Side-chain changes in a nanobody against a Pseudomonas acyl carrier protein

A leucine surrounded by acidic residues stood out on one helix of the target, an acyl carrier protein from Pseudomonas. The site ran along that helix, through a loop and onto a second helix, mixing nonpolar side chains with aspartates and glutamates. The binder was a nanobody. All structures and binding effects described here were inferred by computation, and none was measured.

Target sequence: MDNVEERLNKVIAEQLGIEEADVITTANFETDLSADDLDITEIVISAERVFGITLDGDQVENVKTVNDLLVLVREKSPK

Starting nanobody: QVQLQESGGGLVQAGGSLRLSCAASGSISSFSLAGWYRQAPGKQREFVAISTEDRIYYAGSVKGRFTISRDNAKNTVYLQMNSLEPEDTAVYYCNVKLGRAYYWGQGTQVTVSA

Predicted complex (target, then binder):
Amino acid sequence: MDNVEERLNKVIAEQLGIEEADVITTANFETDLSADDLDITEIVISAERVFGITLDGDQVENVKTVNDLLVLVREKSPK
Amino acid sequence: QVQLQESGGGLVQAGGSLRLSCAASGSISSFSLAGWYRQAPGKQREFVAISTEDRIYYAGSVKGRFTISRDNAKNTVYLQMNSLEPEDTAVYYCNVKLGRAYYWGQGTQVTVSA
């Protein structure tokens, strides 16, 4: 697990009130982690702040799994 | 305790406009986050527009047509909806974050006829 993935898992765990170890990269936020759309929105907004990235509304609305967000964070992160 | 009341929904023909309002009760000075979500029959609720401390986000399907704004003096959040399409038909919900707490409105129906 690299630094980006570890930092993202911390953001997710803190928002959802779960353990970092329970944040599985293939997990679906809604069906596997019991997140609602507000939870997912807050996770995405928190990730923008933590990683210094900007996501547009199309990208936000298409985030369904932890991996979906991880890919966006890696693509958008500086260098 | 904060309560939200949406208004401004209704029936409109395609190409028309509506302005939704979401008035917060109680003594508040500002929202750290305000948003509009919608749920069409047989579909899951989806975000429409979100205003945070830093920026505003729009769903791709509404970008350029809808505008979120707020009036802190009236404790009210607005959604201006222009160029409405039948696919915009849904119940629209507002939510806000005050401090660490989230509040939801009851929803207002928007129906766009062809």

Numbering runs sequentially along each chain and follows no antibody scheme. Residues belong to the nanobody unless marked as the target's. At the start, Y102 in CDR3 and framework W104 lay against the leucine, target L38. Framework R45 formed a salt bridge with target D37, F47 covered target G57, V60 and E61, and CDR2 reached across target T41, I45, E48 and R49. This design served as the current lead.

The first variant combined R55P and Y58F in CDR2. R55 had a salt bridge to target E48 and a hydrogen bond to target T54, while Y58 only grazed target G57. Predicted affinity fell, and the nanobody could not be placed reliably. Proline can make neither of arginine's polar contacts and also restricts the backbone, which may have contributed.

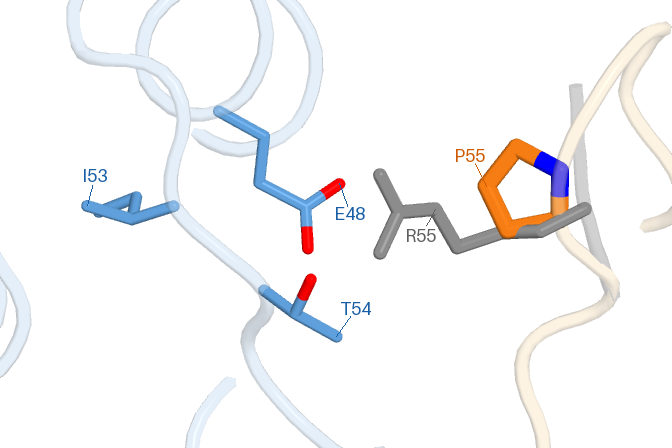
R55P laid onto the earlier pose near target E48, I53 and T54, with the old side chain gray, the new one orange and target residues blue. Here and below, any dashes link polar atoms that lie close in one sampled model; some don't hold up in repeat predictions, and the text doesn't count them.

Y57R replaced a CDR2 tyrosine that rested on target I45 and E48 and hydrogen-bonded to the latter. This variant was expected to be a weaker binder, and its position on the target was uncertain. Arginine might seem a natural partner for the glutamate, but the surroundings were largely nonpolar and perhaps accommodated a charge poorly.

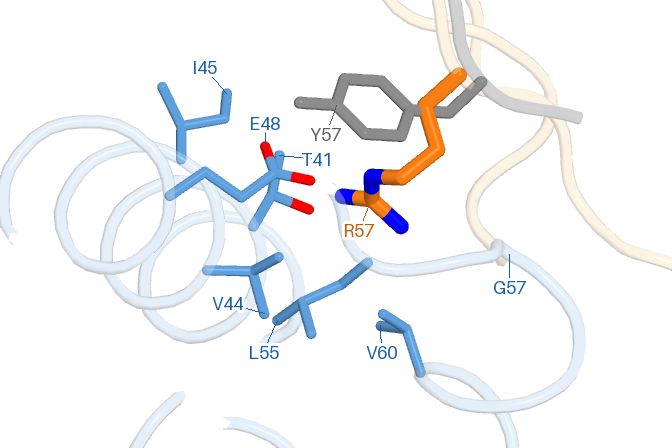
Y57R among target V44, I45, E48, L55 and V60.

Next came L33F in CDR1 with Y102H in CDR3. L33 had just reached target E42 and I45, and Y102 had contacted target L38 and hydrogen-bonded to target E42. Predicted affinity stayed about the same, so the pair was not kept. F33 spread over target L38, T41, E42 and I45, while H102 stayed on the leucine without the hydrogen bond. The gain and the loss may have offset each other.

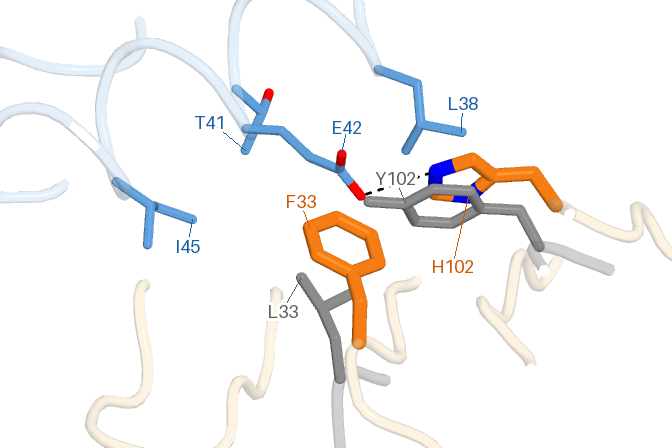
L33F and Y102H beside target L38, T41, E42 and I45.

I50L and D54P altered two CDR2 residues, the first touching target T41 and the second forming a salt bridge with target R49. The pair came out behind in the prediction and gave no dependable model of the complex. The lost charge, a stiffer loop or the different branching of leucine could each have been responsible.

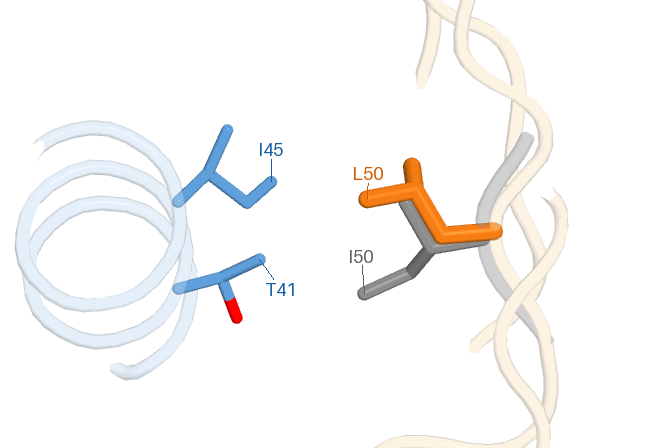
I50L laid onto the earlier pose, with target T41 and I45.

Another variant joined I28V, at a CDR1 position with no lasting target contact, to T52D, where threonine had leaned on target I45. It was computed to be unfavorable, with no well-defined binding arrangement. A carboxylate beside an isoleucine, on an already acidic target, was a plausible cause.

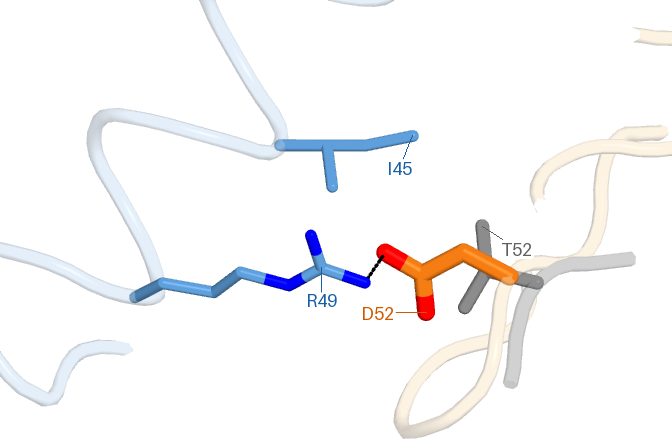
T52D near target I45 and R49.

L33F and Y102H, at the positions facing target E42, then returned together with Y57L, which replaced the tyrosine lying on target I45 and E48. Predicted affinity rose sharply, and this variant became the current lead. L57 settled against target G57. F33 and H102 both contacted target L38 and E42, with H102 hydrogen-bonding to the glutamate, and R45 gained a salt bridge to target D36.

Since the other two changes had been neutral as a pair, Y57L made the difference in this background, though it may have needed them. Glycine has no side chain and lets a partner approach its backbone closely. Leucine probably fitted there in a way that let the rest of the nanobody seat better.

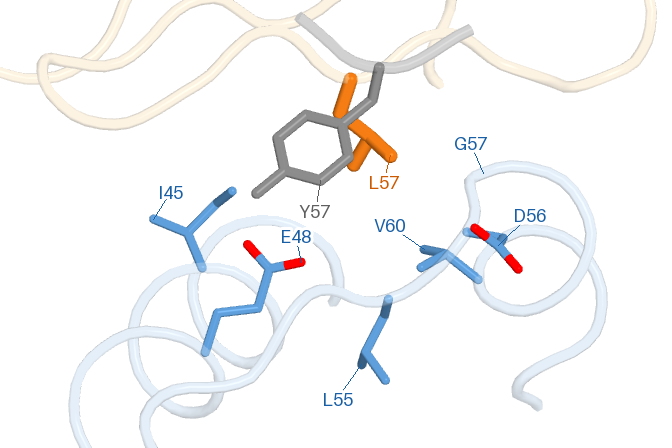
Y57L with target I45, E48, G57 and V60.

L57F put an aromatic ring in place of the leucine touching target G57. It was predicted to destabilize the complex greatly, and no trustworthy pose emerged. Both side chains are nonpolar, so size or shape was the likelier difficulty.

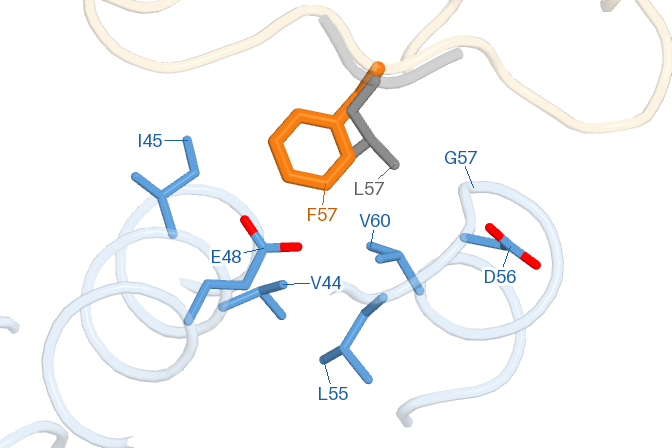
L57F among target V44, I45, E48, G57 and V60.

F33Y added a hydroxyl to the ring on target L38 and E42, and A59V enlarged a CDR2 alanine that sat against target E61. The result was expected to be a much weaker binder. Y33 kept the same partners, but V59 merely brushed target D58. The R45 bridge to target D36 disappeared, as did a hydrogen bond from Q44 to target E30, suggesting that added bulk had shifted the nanobody.

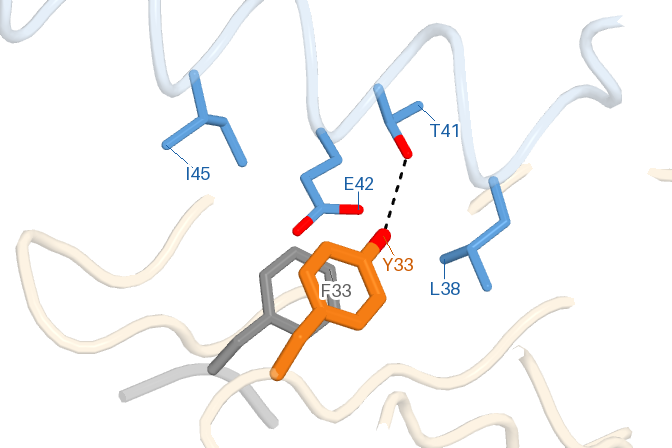
F33Y beside target L38, T41, E42 and I45.

I50F, T52I and D54N together changed the CDR2 residues that met target T41, I45 and R49, respectively. Predicted affinity fell steeply, and the model could not settle on a placement. Two larger side chains may have crowded the helix, and asparagine could not preserve the salt bridge, but these effects could not be separated.

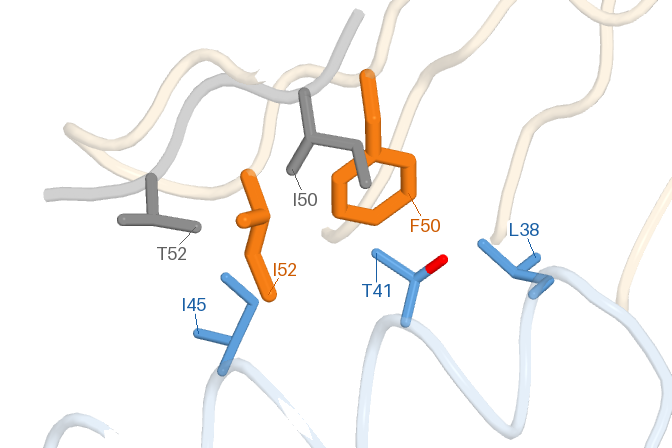
I50F and T52I facing target L38, T41 and I45.

F33Y was next paired with R55A. F33 had lain on target L38 and E42, while R55 bridged to target E48 and hydrogen-bonded to the backbone of target L55. This variant came out far behind in the prediction. Y33 traded the leucine contact for a hydrogen bond to target T41, and A55 touched only target I45. Framework contacts with target E30, D36 and D37 were also lost, probably more than the new bond could repay.

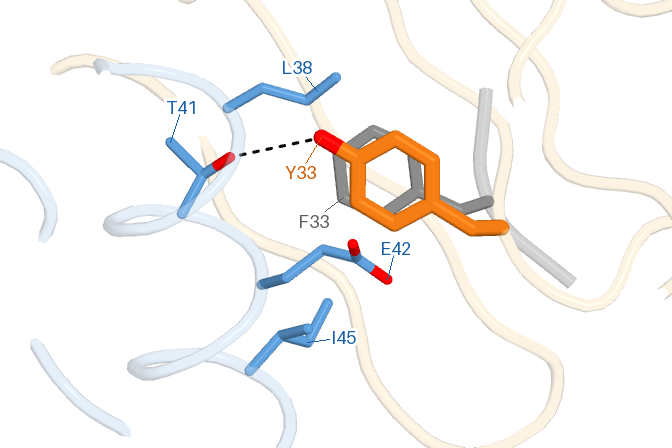
F33Y with target L38, T41, E42 and I45 drawn.

F33Y with Y58F added a hydroxyl to the ring on target L38 and E42 and removed one from the ring grazing target G57. The combination was computed to be unfavorable. Both rings kept their partners, and F47 and L57 even gained contacts, so the contacts did not explain the result. Every variant carrying Y33 had lost ground, although none had tested it alone.

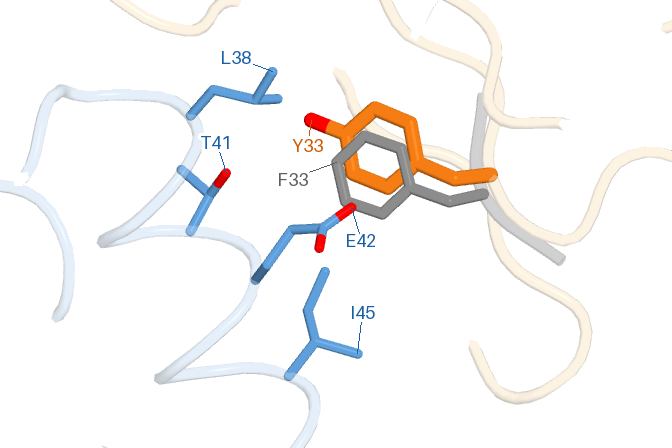
F33Y against the helix bearing target L38, T41, E42 and I45.

A59F replaced the methyl group next to target E61 with an aromatic side chain. Predicted affinity dropped by a wide margin, leaving the binding geometry unresolved. The simplest reading was that the two proteins came too close here to admit a ring.

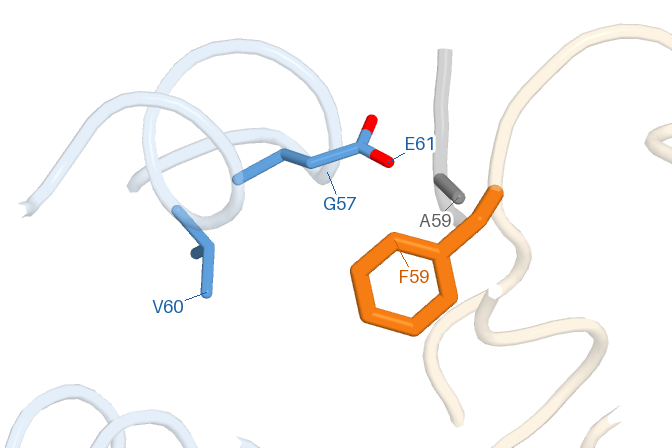
A59F near target G57, V60 and E61.

S51K changed a CDR2 serine that had no consistent contact with the target. It was predicted to stabilize the complex and was carried into the current lead. The lysine made no consistent contact either, although L57 gained target V60 and T52 left target I45. A positive charge might have attracted the acidic target from a distance, or the loop might have adjusted, but no direct interaction accounted for the gain.

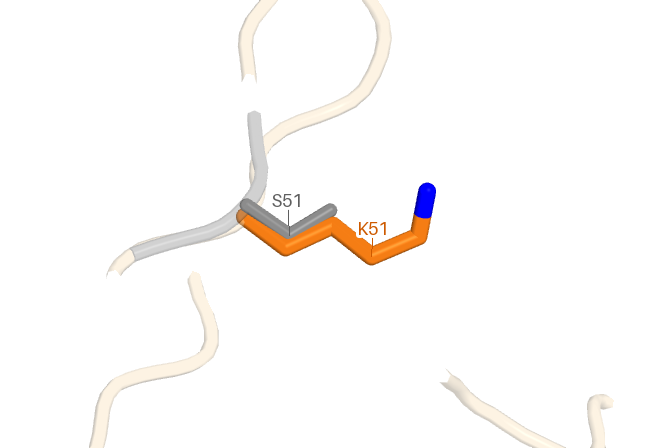
S51K, with no target residue close enough to be drawn.

L57V shortened the leucine now resting on target V60, and A59S added a hydroxyl to the alanine lightly touching target G57 and E61. A much weaker binder was expected, and its pose was unreliable. Valine may have lacked leucine's reach, or serine may have brought a polar group into a tight space.

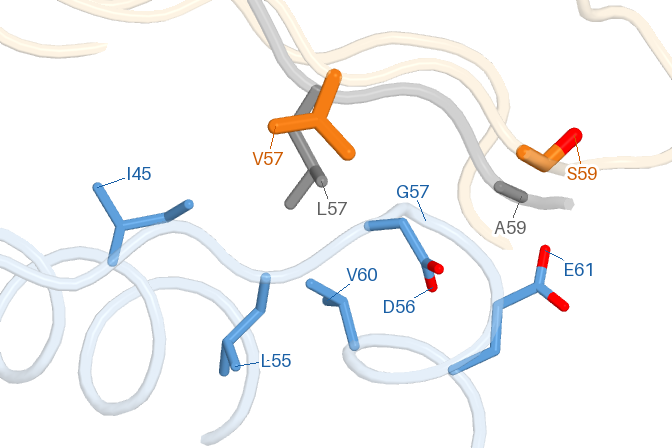
L57V and A59S with target I45, G57, V60 and E61.

R55S and Y58I replaced the arginine bonded to target E48 and the target L55 backbone, along with the tyrosine skimming target G57. The pair came out ahead in the prediction, and both changes joined the current lead. S55 hydrogen-bonded to target E48, I58 lay at the fringe of target G57 and D58, and T52 regained target I45. The salt bridge was therefore dispensable here. Unlike proline or alanine, serine could keep a polar link to the glutamate, though either change might have supplied the benefit.

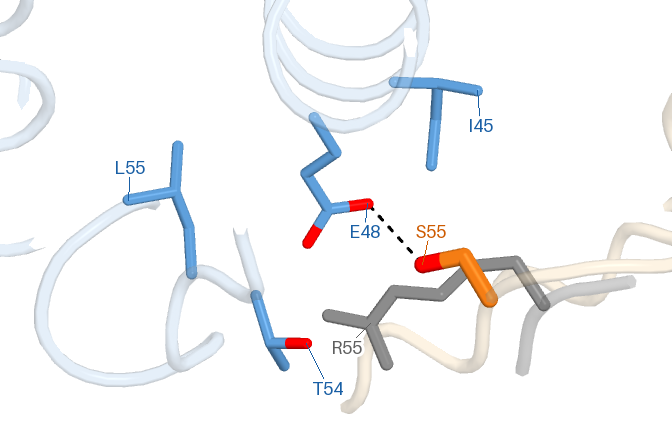
R55S near target I45, E48, T54 and L55.

L57F was tried again in this background, where the leucine contacted target G57. It was computed to be strongly unfavorable. Yet the ring reached target V44, I45, E48, L55, G57 and V60, and D54 bridged to target R49. Elsewhere, F33 lost target E42, N95 lost target L38, and E46 approached the like charge of target E61. The ring seemed to win its local contacts by displacing the rest of the interface, which showed why a change had to be judged across the whole complex.

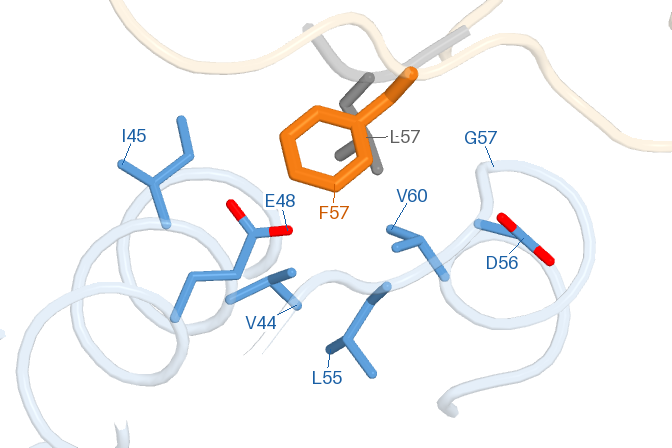
L57F surrounded by target V44, I45, E48, L55, G57 and V60.

I56T in CDR2 and G99S in CDR3 altered residues that had no persistent target partner. Predicted affinity was essentially unchanged, and the current lead stood. Neither new hydroxyl engaged the target, presumably because both lay outside the interface.

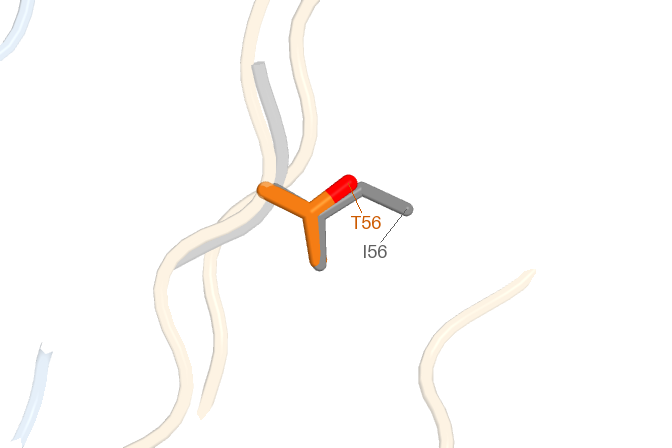
I56T, with no target residue within drawing range.

T52S, I58V and A59T came as a set. T52 had rested on target I45, while I58 and A59 made only glancing contact around target G57, D58 and E61. The set was predicted to destabilize the complex severely. T59 hydrogen-bonded to target E61, but S52 scarcely reached target I45, and F33, Y37 and R45 lost contacts with target L38, D37 and D36, respectively. Small changes in CDR2 had apparently disturbed the other end of the site.

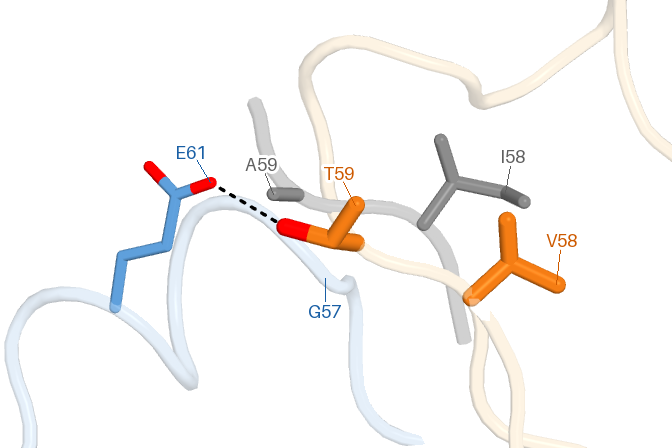
A59T and I58V beside target G57 and E61.

E53D and I56T changed two CDR2 residues that were not steadily touching the target. The variant came out level in the prediction and was not adopted. Both new side chains stayed unengaged, and a hydrogen bond gained between Q44 and target E30 seemed to count for little.

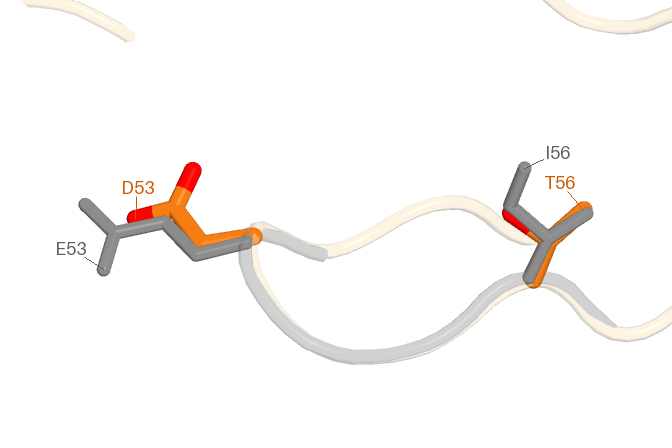
E53D and I56T, with no target residue near enough to show.

The best design overall carried L33F, S51K, R55S, Y57L, Y58I and Y102H. Its interface was modelled with confidence, and it was expected to be a far stronger binder than the starting nanobody.

Final nanobody: QVQLQESGGGLVQAGGSLRLSCAASGSISSFSFAGWYRQAPGKQREFVAIKTEDSILIAGSVKGRFTISRDNAKNTVYLQMNSLEPEDTAVYYCNVKLGRAHYWGQGTQVTVSA

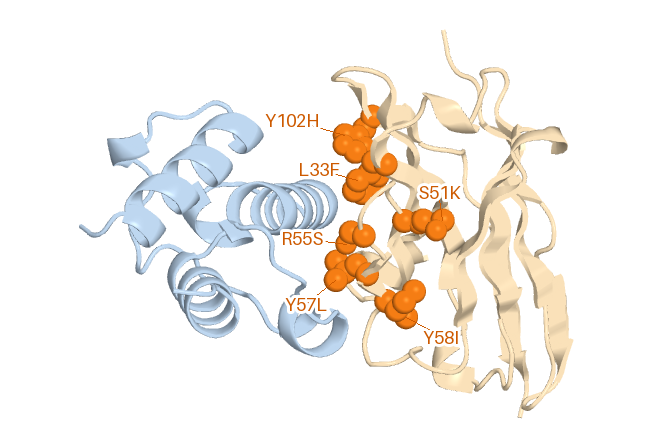
The whole final complex, with the target pale blue, the binder pale orange and the side chains that differ from the start as orange spheres.

Taken together, the predictions favored a binder that enclosed target L38 and gave the nearby acids polar partners. F33, Y37, N95, H102 and W104 surrounded the leucine, R45 paired with target D36 and D37, and K97 and H102 engaged target E42. Farther along, F47, I50 and T52 covered target T41, I45 and the stretch around target V60, so the framework carried a substantial share of the interface.

In CDR2, the predictions favored a medium-sized aliphatic leucine at 57, a small alanine at 59 and a lysine at 51, along with a short hydrogen-bonding serine at 55 paired with isoleucine at 58. The clearest things to avoid were an aromatic ring or arginine at 57 and a ring at 59. Tyrosine at 33, other replacements at 59, proline at 54 or 55, and substitutions at 50 or 52 also fared poorly, though only in combined changes. Above all, the predictions favored side chains that fitted near target G57 while leaving the contacts around target D36, D37 and L38 intact.